Interviewer: What is the target, and where does the binder sit on it?

Designer: It is a bacterial PIN domain-containing protein. The site combines helical surfaces with neighbouring loops, and the 71-residue minibinder meets it with two helices and a connecting loop. All structures and outcomes here come from computer prediction, not laboratory measurement.

Interviewer: The target sequence is: MNAYVVDTNVAIAANEINCPQASPTCVLKCVAALEEARNGIVCIDNFYHIMQEYMNNLSLAGQPGVGDFFMKWIFDNQGNPDHCEMVEVTPLNGNPKGFEEFPDDEGLADFDLSDRKFVVVALKSQYAPPILNATDSDWWHARDALNQVGVQVRFLCPEQFNE

The starting binder is: MTAEQELEKALRDAREFFREWRVEDAMEDDDNPGGWWDNEEYQEALEAVLKRARRALERYEASQARRRRRR

Predicted starting complex, target first:
Amino acid sequence: MNAYVVDTNVAIAANEINCPQASPTCVLKCVAALEEARNGIVCIDNFYHIMQEYMNNLSLAGQPGVGDFFMKWIFDNQGNPDHCEMVEVTPLNGNPKGFEEFPDDEGLADFDLSDRKFVVVALKSQYAPPILNATDSDWWHARDALNQVGVQVRFLCPEQFNE
Amino acid sequence: MTAEQELEKALRDAREFFREWRVEDAMEDDDNPGGWWDNEEYQEALEAVLKRARRALERYEASQARRRRRR
Repeated sequence: MNAYVVDTNVAIAANEINCPQASPTCVLKCVAALEEARNGIVCIDNFYHIMQEYMNNLSLAGQPGVGDFFMKWIFDNQGNPDHCEMVEVTPLNGNPKGFEEFPDDEGLADFDLSDRKFVVVALKSQYAPPILNATDSDWWHARDALNQVGVQVRFLCPEQFNE
Repeated sequence: MTAEQELEKALRDAREFFREWRVEDAMEDDDNPGGWWDNEEYQEALEAVLKRARRALERYEASQARRRRRR
């Protein structure tokens, strides 16, 4: 049984199959990754920061795309340990985007506050899951620092980071 | 048809799928009280078209891997 932390940008990209801003190949890789994650365990936080970000960026209205179905699946299954791990995290007082468990590592000091929930969940999960990511250059630039603290990021569309 | 052509066709089919279903089969009625979310025919058709696209991508990537190994 494989487990995953799914960055919201994977589901956003998977929704773009009929009007892609990402390459069509990247969109299909994100679609495949969501199916892989749905067949395993998706790791989310017990304060619902990850679920809230899904709901903020995906839609239950109109014609659903693959990412919208993924969000609905997680929403419906978040209490079922066969499909989701509810990971205990500790938000900081006065900073709802900060967490006690986020590494005190100089290479991560400027890591985007809104993305820290995915890192903390990956670190606290009993499964040591990779974080699935599509197109976010901030994650790409942080990848060595994340690896040093034990977080594996799986970049689904690495060709978009050609320098 | 080459693996690249199969992938391009599969992507066009997926885009056409969304266009064809957008208007006529989405409306709430007695058989689909939740609209899109209760429409099992839509969900099955979407999964089928995406499964074909994923298989085409896998074949394309395998074809590209063979080309790199021949060097």

Each round alters the baseline, the best binder so far. The first is Phe18His/Arg54Glu/Glu61Ile. What do those residues touch?

Designer: Phe18, in the first helix, rests against the target's Ile17, Asn18 and Gln63, with a backbone hydrogen bond to Gln63. In the second helix, Arg54 touches target Ala32 and Glu61 forms a salt bridge with target Lys29. Predicted affinity is lower, and the variant has no reliable placement. A more polar ring, a reversed charge or the missing salt bridge could each contribute.

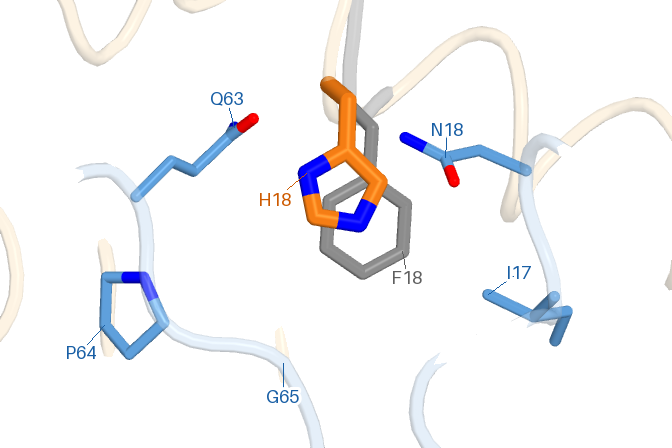
Phe18His laid onto the earlier pose near target Ile17, Asn18 and Gln63, with the old side chain gray, the new one orange and target residues blue. In every panel, a dashed line is a polar contact in that particular model; the description keeps to bonds found in a majority of the models.

Interviewer: What about Gly34Asp/Leu50Ile/Arg68Ala?

Designer: Leu50, in the second helix, touches target Val66, while Gly34 in the loop and Arg68 near the end lack stable contacts. Computed binding goes up, making this the baseline. Ile50 reaches both Val31 and Val66 on the target, and binder Leu7 gains target Leu28. Isoleucine's branching may suit this hydrophobic patch, though its effect isn't isolated.

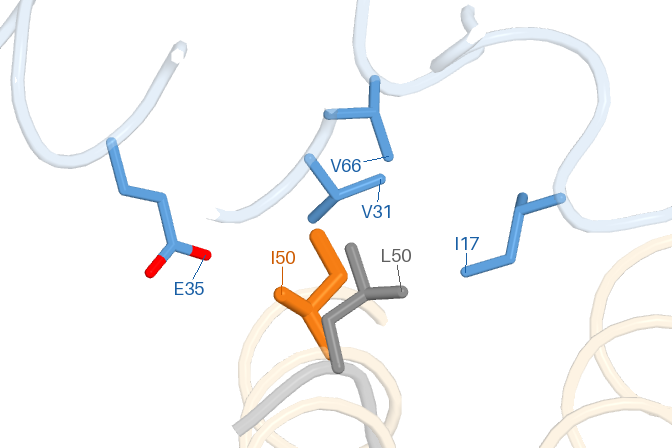
Leu50Ile beside target Val31, Glu35 and Val66.

Interviewer: And Trp37Asn alone?

Designer: This loop tryptophan lies against the target's Leu60, Pro64, Asp68, Phe69 and Lys72, and hydrogen-bonds to the Leu60 backbone. The calculation strongly disfavors the substitution and gives no dependable pose. Asparagine can hydrogen-bond, but probably cannot replace the broad surface of the indole ring.

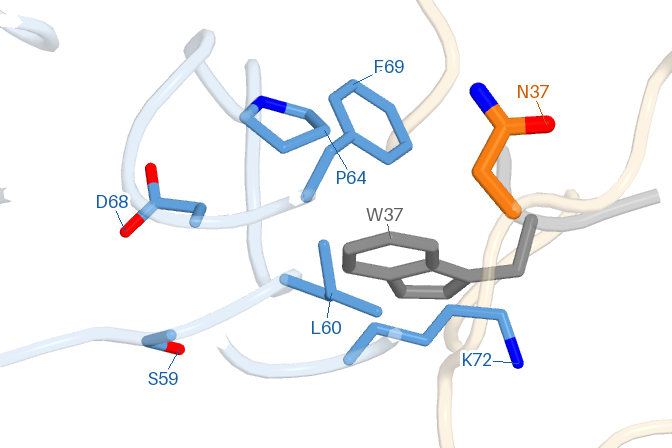
Trp37Asn among target Leu60, Pro64, Asp68, Phe69 and Lys72.

Interviewer: How does Tyr42Phe/Leu57Phe fare?

Designer: Both are in the second helix. Tyr42 touches target Gln63, Pro64 and Phe69 and hydrogen-bonds to the Pro64 backbone, while Leu57 meets target Leu28 and Lys29. Predicted affinity is much lower, with the placement uncertain. Losing tyrosine's hydroxyl may break that hydrogen bond, but two things change at once.

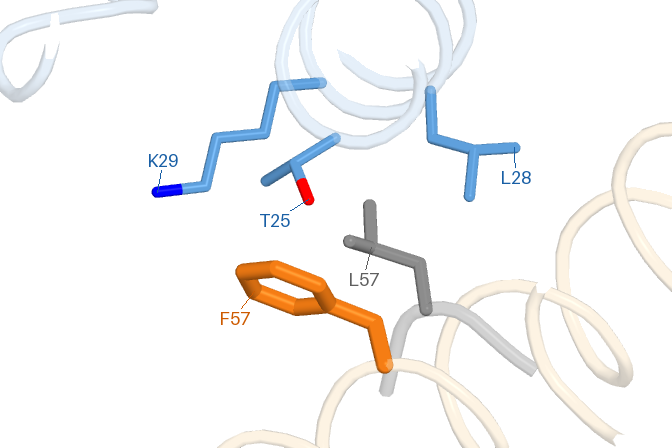
Leu57Phe near target Thr25, Leu28 and Lys29.

Interviewer: Next comes Arg15Met/Trp36Asn.

Designer: Arg15, in the first helix, touches target Asn18, and the loop's Trp36 covers target Gly62, Gln63 and Pro64. Computed binding drops sharply, and no clear pose emerges. The pair removes a hydrogen-bond donor and a large ring lying over the target loop, and either might matter.

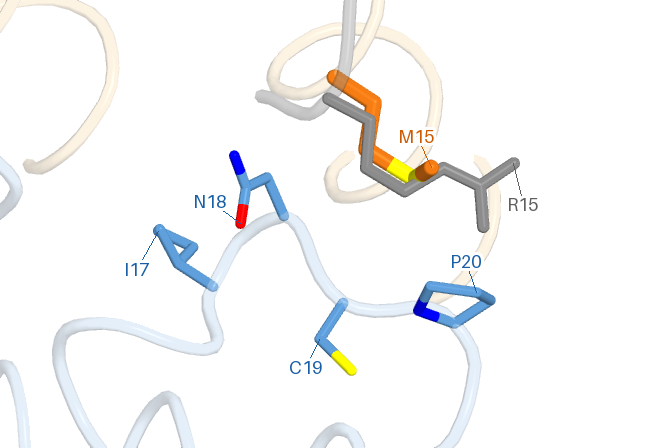
Arg15Met laid onto the earlier pose near target Ile17, Asn18 and Pro20.

Interviewer: What happens with Arg15His/Tyr42Arg?

Designer: Arg15 again starts against target Asn18, and Tyr42 against target Gln63, Pro64 and Phe69. The pair is predicted to be very harmful, leaving the binder's position unresolved. Histidine has less reach than arginine, and a flexible, charged side chain at 42 may poorly replace a ring that rests on proline.

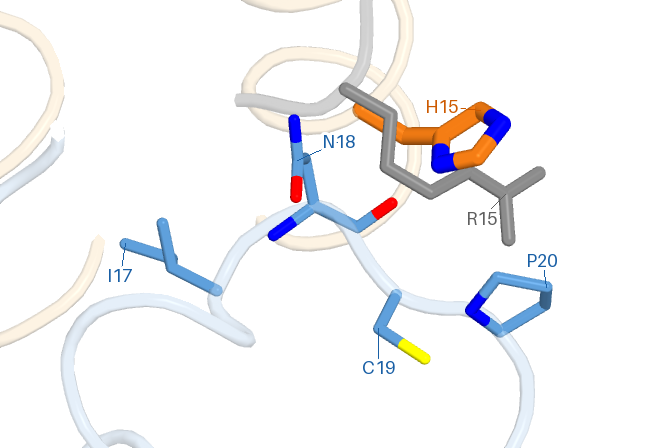
Arg15His laid onto the earlier pose beside target Ile17, Asn18 and Pro20.

Interviewer: And Arg15Tyr/Leu57Phe?

Designer: These replace the residue on target Asn18 and the one on target Leu28 and Lys29. The pair is heavily disfavored by the calculation, with no trustworthy pose. Every replacement of Arg15 so far accompanies a large predicted loss, which suggests its long, polar side chain matters, although it never changes alone.

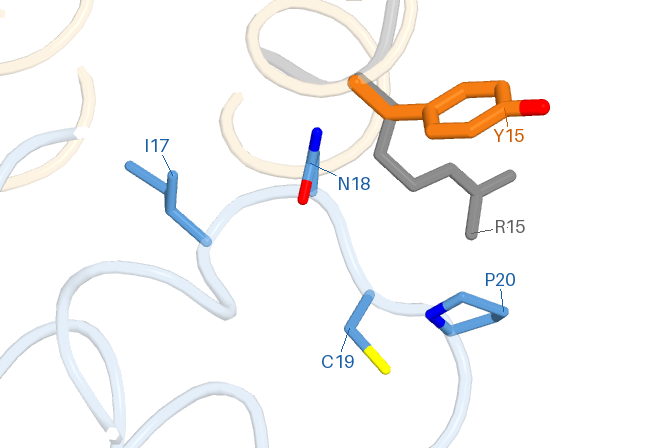
Arg15Tyr laid onto the earlier pose by target Ile17, Asn18 and Pro20.

Interviewer: What does Leu11Trp/Leu46Asn do?

Designer: Leu11, in the first helix, touches target Pro24 and Leu28, and Leu46, in the second, touches target Phe69. Predicted affinity is lower, and the model cannot settle on a placement. Tryptophan may crowd its spot, while asparagine puts a polar amide against an aromatic face.

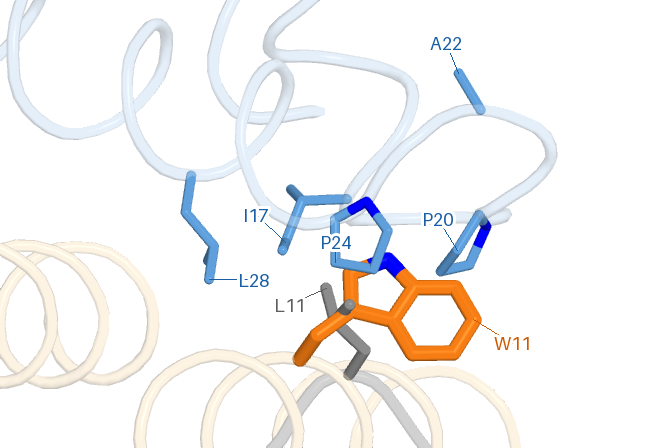
Leu11Trp near target Ile17, Pro24 and Leu28.

Interviewer: Now Ala53Leu.

Designer: Ala53 sits in the second helix against target Leu28. The substitution is predicted to be helpful and joins the baseline. Leu53 keeps that contact, and the binder's other contacts shift. Arg15 now touches target Ile17 and hydrogen-bonds to its backbone, and Glu47 reaches target Phe69. Meanwhile Leu11 loses target Pro24 and Leu28, and Ala14 loses target Ile17. The larger side chain probably fills space and reseats the helices.

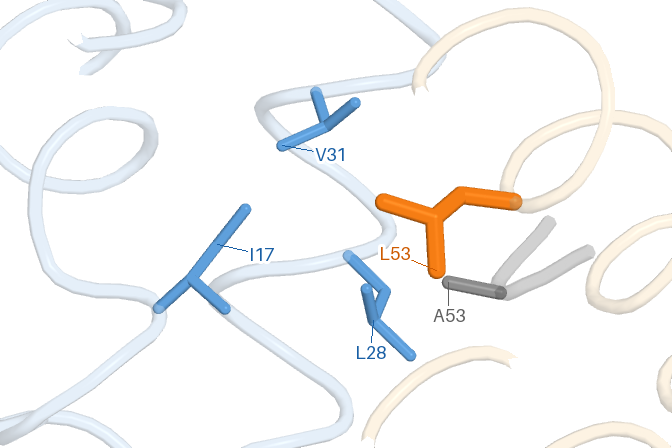
Ala53Leu among target Ile17, Leu28 and Val31.

Interviewer: How about Trp36Pro/Leu57Phe?

Designer: Trp36 covers the target loop from Gly62 to Pro64, and Leu57 still meets target Leu28 and Lys29. Computed binding goes down steeply, without a credible pose. Proline removes the large ring and constrains the binder's loop, a plausible cause that this pair cannot prove.

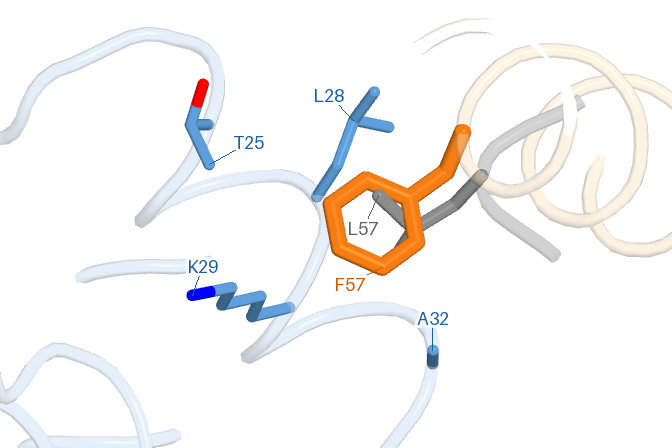
Leu57Phe beside target Thr25, Leu28, Lys29 and Ala32.

Interviewer: What of Trp37Lys/Glu47Tyr?

Designer: Trp37 holds its pocket between target Leu60 and Lys72, and Glu47, in the second helix, touches target Phe69. Predicted affinity is far lower. Lys37 finds no lasting contact, and Tyr47 lies against target Arg38. Binder Phe18 shifts its packing from target Gln63 to Gly65 and Val66, and Leu11 gains target Ile17. Binder Arg22 loses its hydrogen bond to target Gln63, and Trp36 leaves target Gly62. The vacated pocket probably loosens the hold on that whole loop.

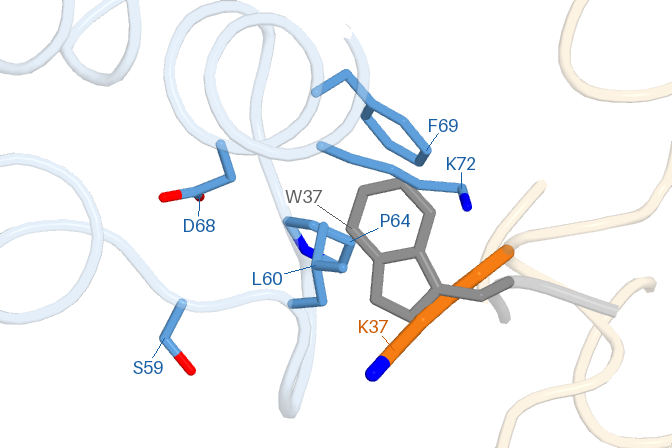
Trp37Lys near target Leu60, Pro64, Asp68, Phe69 and Lys72.

Interviewer: Then Arg22Phe/Glu61Ile?

Designer: Arg22, in the first helix, touches and hydrogen-bonds to target Gln63, while Glu61 now only grazes target Lys29. The calculation disfavors this by a wide margin, and the pose is uncertain. Phenylalanine cannot supply that hydrogen bond, though Glu61Ile, present in an earlier predicted loss too, may share the blame.

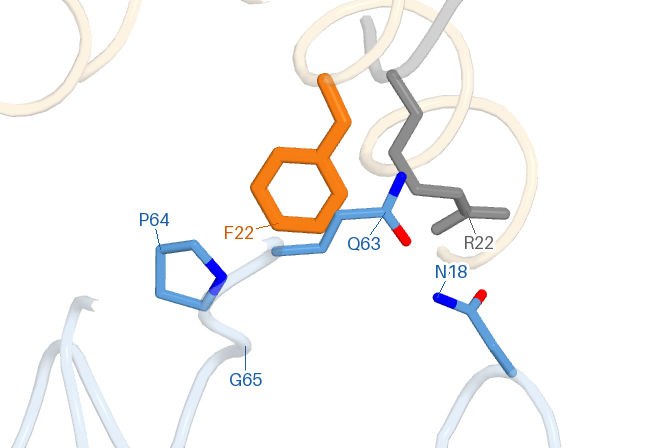
Arg22Phe near target Asn18, Gln63 and Pro64.

Interviewer: What does Trp37Asn do on this baseline?

Designer: The tryptophan has the same pocket and hydrogen bond to target Leu60. Replacing it is predicted to be very harmful. Asn37 touches target Pro64, hydrogen-bonds to the Gly62 backbone and makes a backbone-to-backbone bond with Leu60. Binder Trp36 slides from target Gly62 and Gln63 to Leu60. Those polar bonds apparently cannot repay the lost packing on target Asp68, Phe69 and Lys72.

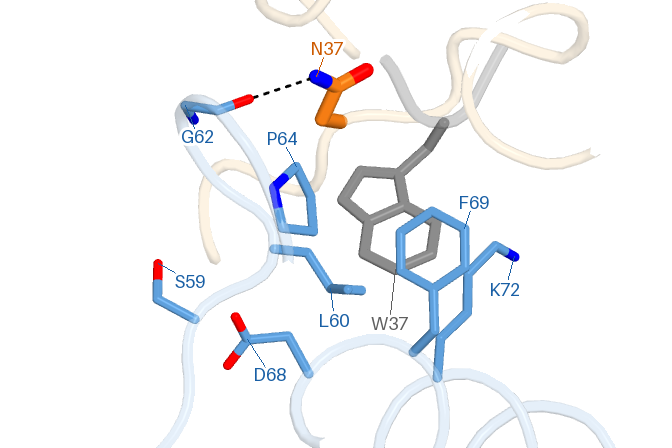
Trp37Asn among target Leu60, Gly62, Pro64 and Phe69.

Interviewer: And Ala45Gly/Leu57Phe?

Designer: Ala45, in the second helix, has no regular target partner, and Leu57 rests on target Leu28 and Lys29. The pair is favored by the calculation and becomes the baseline. Phe57 keeps both contacts, and Gly45 makes none. Binder Glu47 gains a salt bridge to target Arg38, while Leu53 loses target Leu28. The ring may cover the leucine and lysine's hydrocarbon stem more fully, but glycine could contribute too. Phe57 evidently can fit, so the earlier losses involving it more likely reflect its companion substitutions.

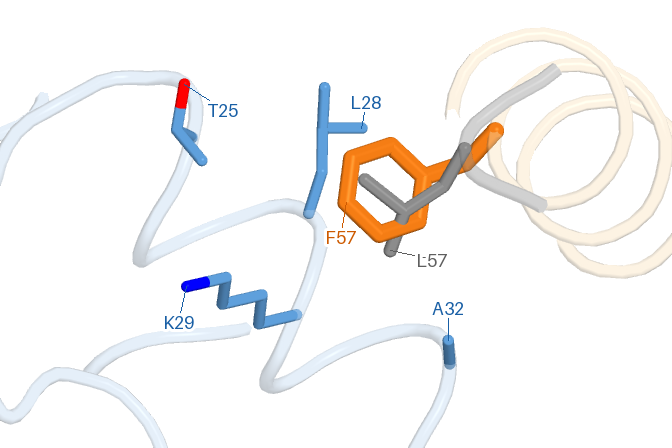
Leu57Phe against target Thr25, Leu28 and Lys29.

Interviewer: How does Trp37Asn fare now?

Designer: Here Trp37 touches target Pro64, Asp68 and Lys72. Computed binding goes down, though less severely than before. Asn37 again hydrogen-bonds to the target backbone at Leu60 and Gly62 and touches Pro64. Binder Trp36 trades target Gly62 and Gln63 for Leu60 and Phe75, and Arg22 loses its packing on target Gln63. The neighbouring tryptophan may partly compensate for the missing ring.

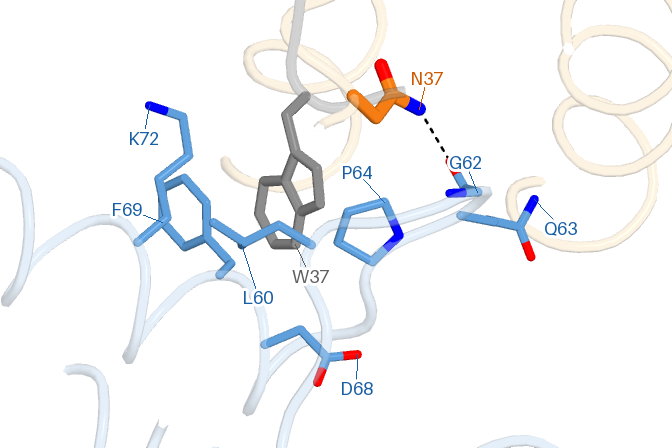
Trp37Asn beside target Leu60, Gly62, Pro64 and Lys72.

Interviewer: And as Asn32Glu/Trp37Asn?

Designer: Asn32, in the binder's loop, has no consistent contact, and Trp37 starts on target Pro64, Asp68 and Lys72. Predicted affinity is much lower. Glu32 finds no partner, and Asn37 only brushes target Leu60 and Pro64, although binder Leu11 regains target Leu28. Glu32 might disturb the loop shape behind asparagine's hydrogen bonds, but it has no contacts to explain the extra loss.

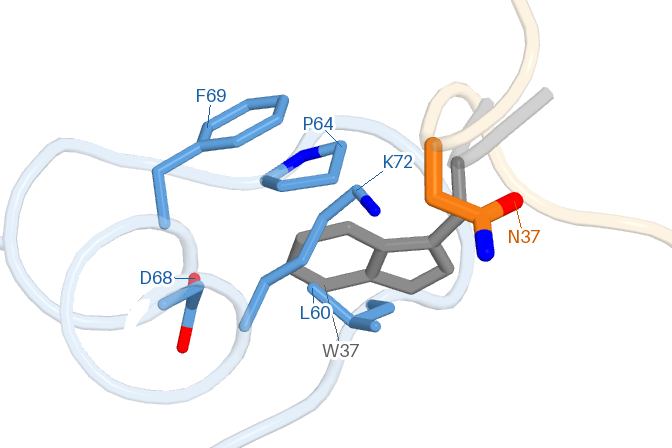
Trp37Asn near target Leu60, Pro64, Asp68 and Lys72.

Interviewer: What about Leu11Val/Asp25Lys?

Designer: Both are in the first helix, where Leu11 just skims target Ile17 and Asp25 has no stable contact. Computed binding goes up, and both substitutions stay. Val11 settles against target Leu28, and binder Leu53 reaches target Val31. Lys25 finds no partner, and binder Lys51 comes near target Arg38 despite their like charges. The smaller valine may let the helix sit more snugly, though the charge reversal could act indirectly.

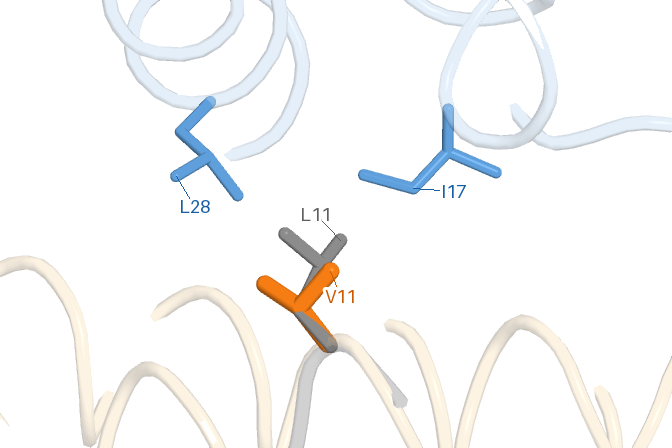
Leu11Val near target Ile17 and Leu28.

Interviewer: Which design is best overall?

Designer: That one, carrying Leu11Val/Asp25Lys/Gly34Asp/Ala45Gly/Leu50Ile/Ala53Leu/Leu57Phe/Arg68Ala. Its predicted affinity is far higher than the start's, and its interface is modelled with confidence.

Its sequence is: MTAEQELEKAVRDAREFFREWRVEKAMEDDDNPDGWWDNEEYQEGLEAVIKRLRRAFERYEASQARRARRR

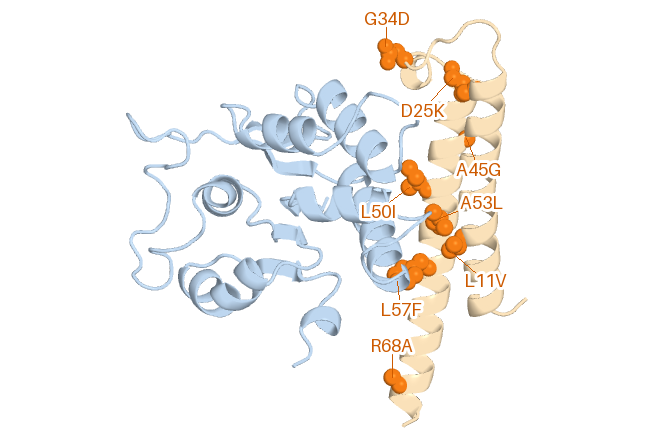
The final complex, with the target pale blue, the binder pale orange and side chains that differ from the start as orange spheres.

Interviewer: So what does this target want from a binder?

Designer: The predictions favor aromatic coverage of the target's Leu60 to Pro64 loop and nearby Phe69. The clearest case is binder Trp37, supported by Phe18, Trp36 and Tyr42, with Leu46 adding hydrophobic contact. They also favor keeping hydrogen-bond donors: Arg15 for the target's Ile17 backbone, Arg22 for its Gln63 and Tyr42 for its Pro64 backbone.

Over the target's Leu28, Val31 and Val66, they favor well-fitted hydrophobic side chains: Leu7, a compact Val11, Ile50, Leu53 and Phe57. At the edge, binder Glu47 pairs with target Arg38, and Arg54 lies along target Ala32, Glu35 and Glu36.

They disfavor asparagine or lysine at 37, and variants that remove the other rings or those donors, or that combine bulk at 11 with polarity at 46. Only Ala53Leu and Trp37Asn appear alone, so the other preferences are inferences from combined substitutions.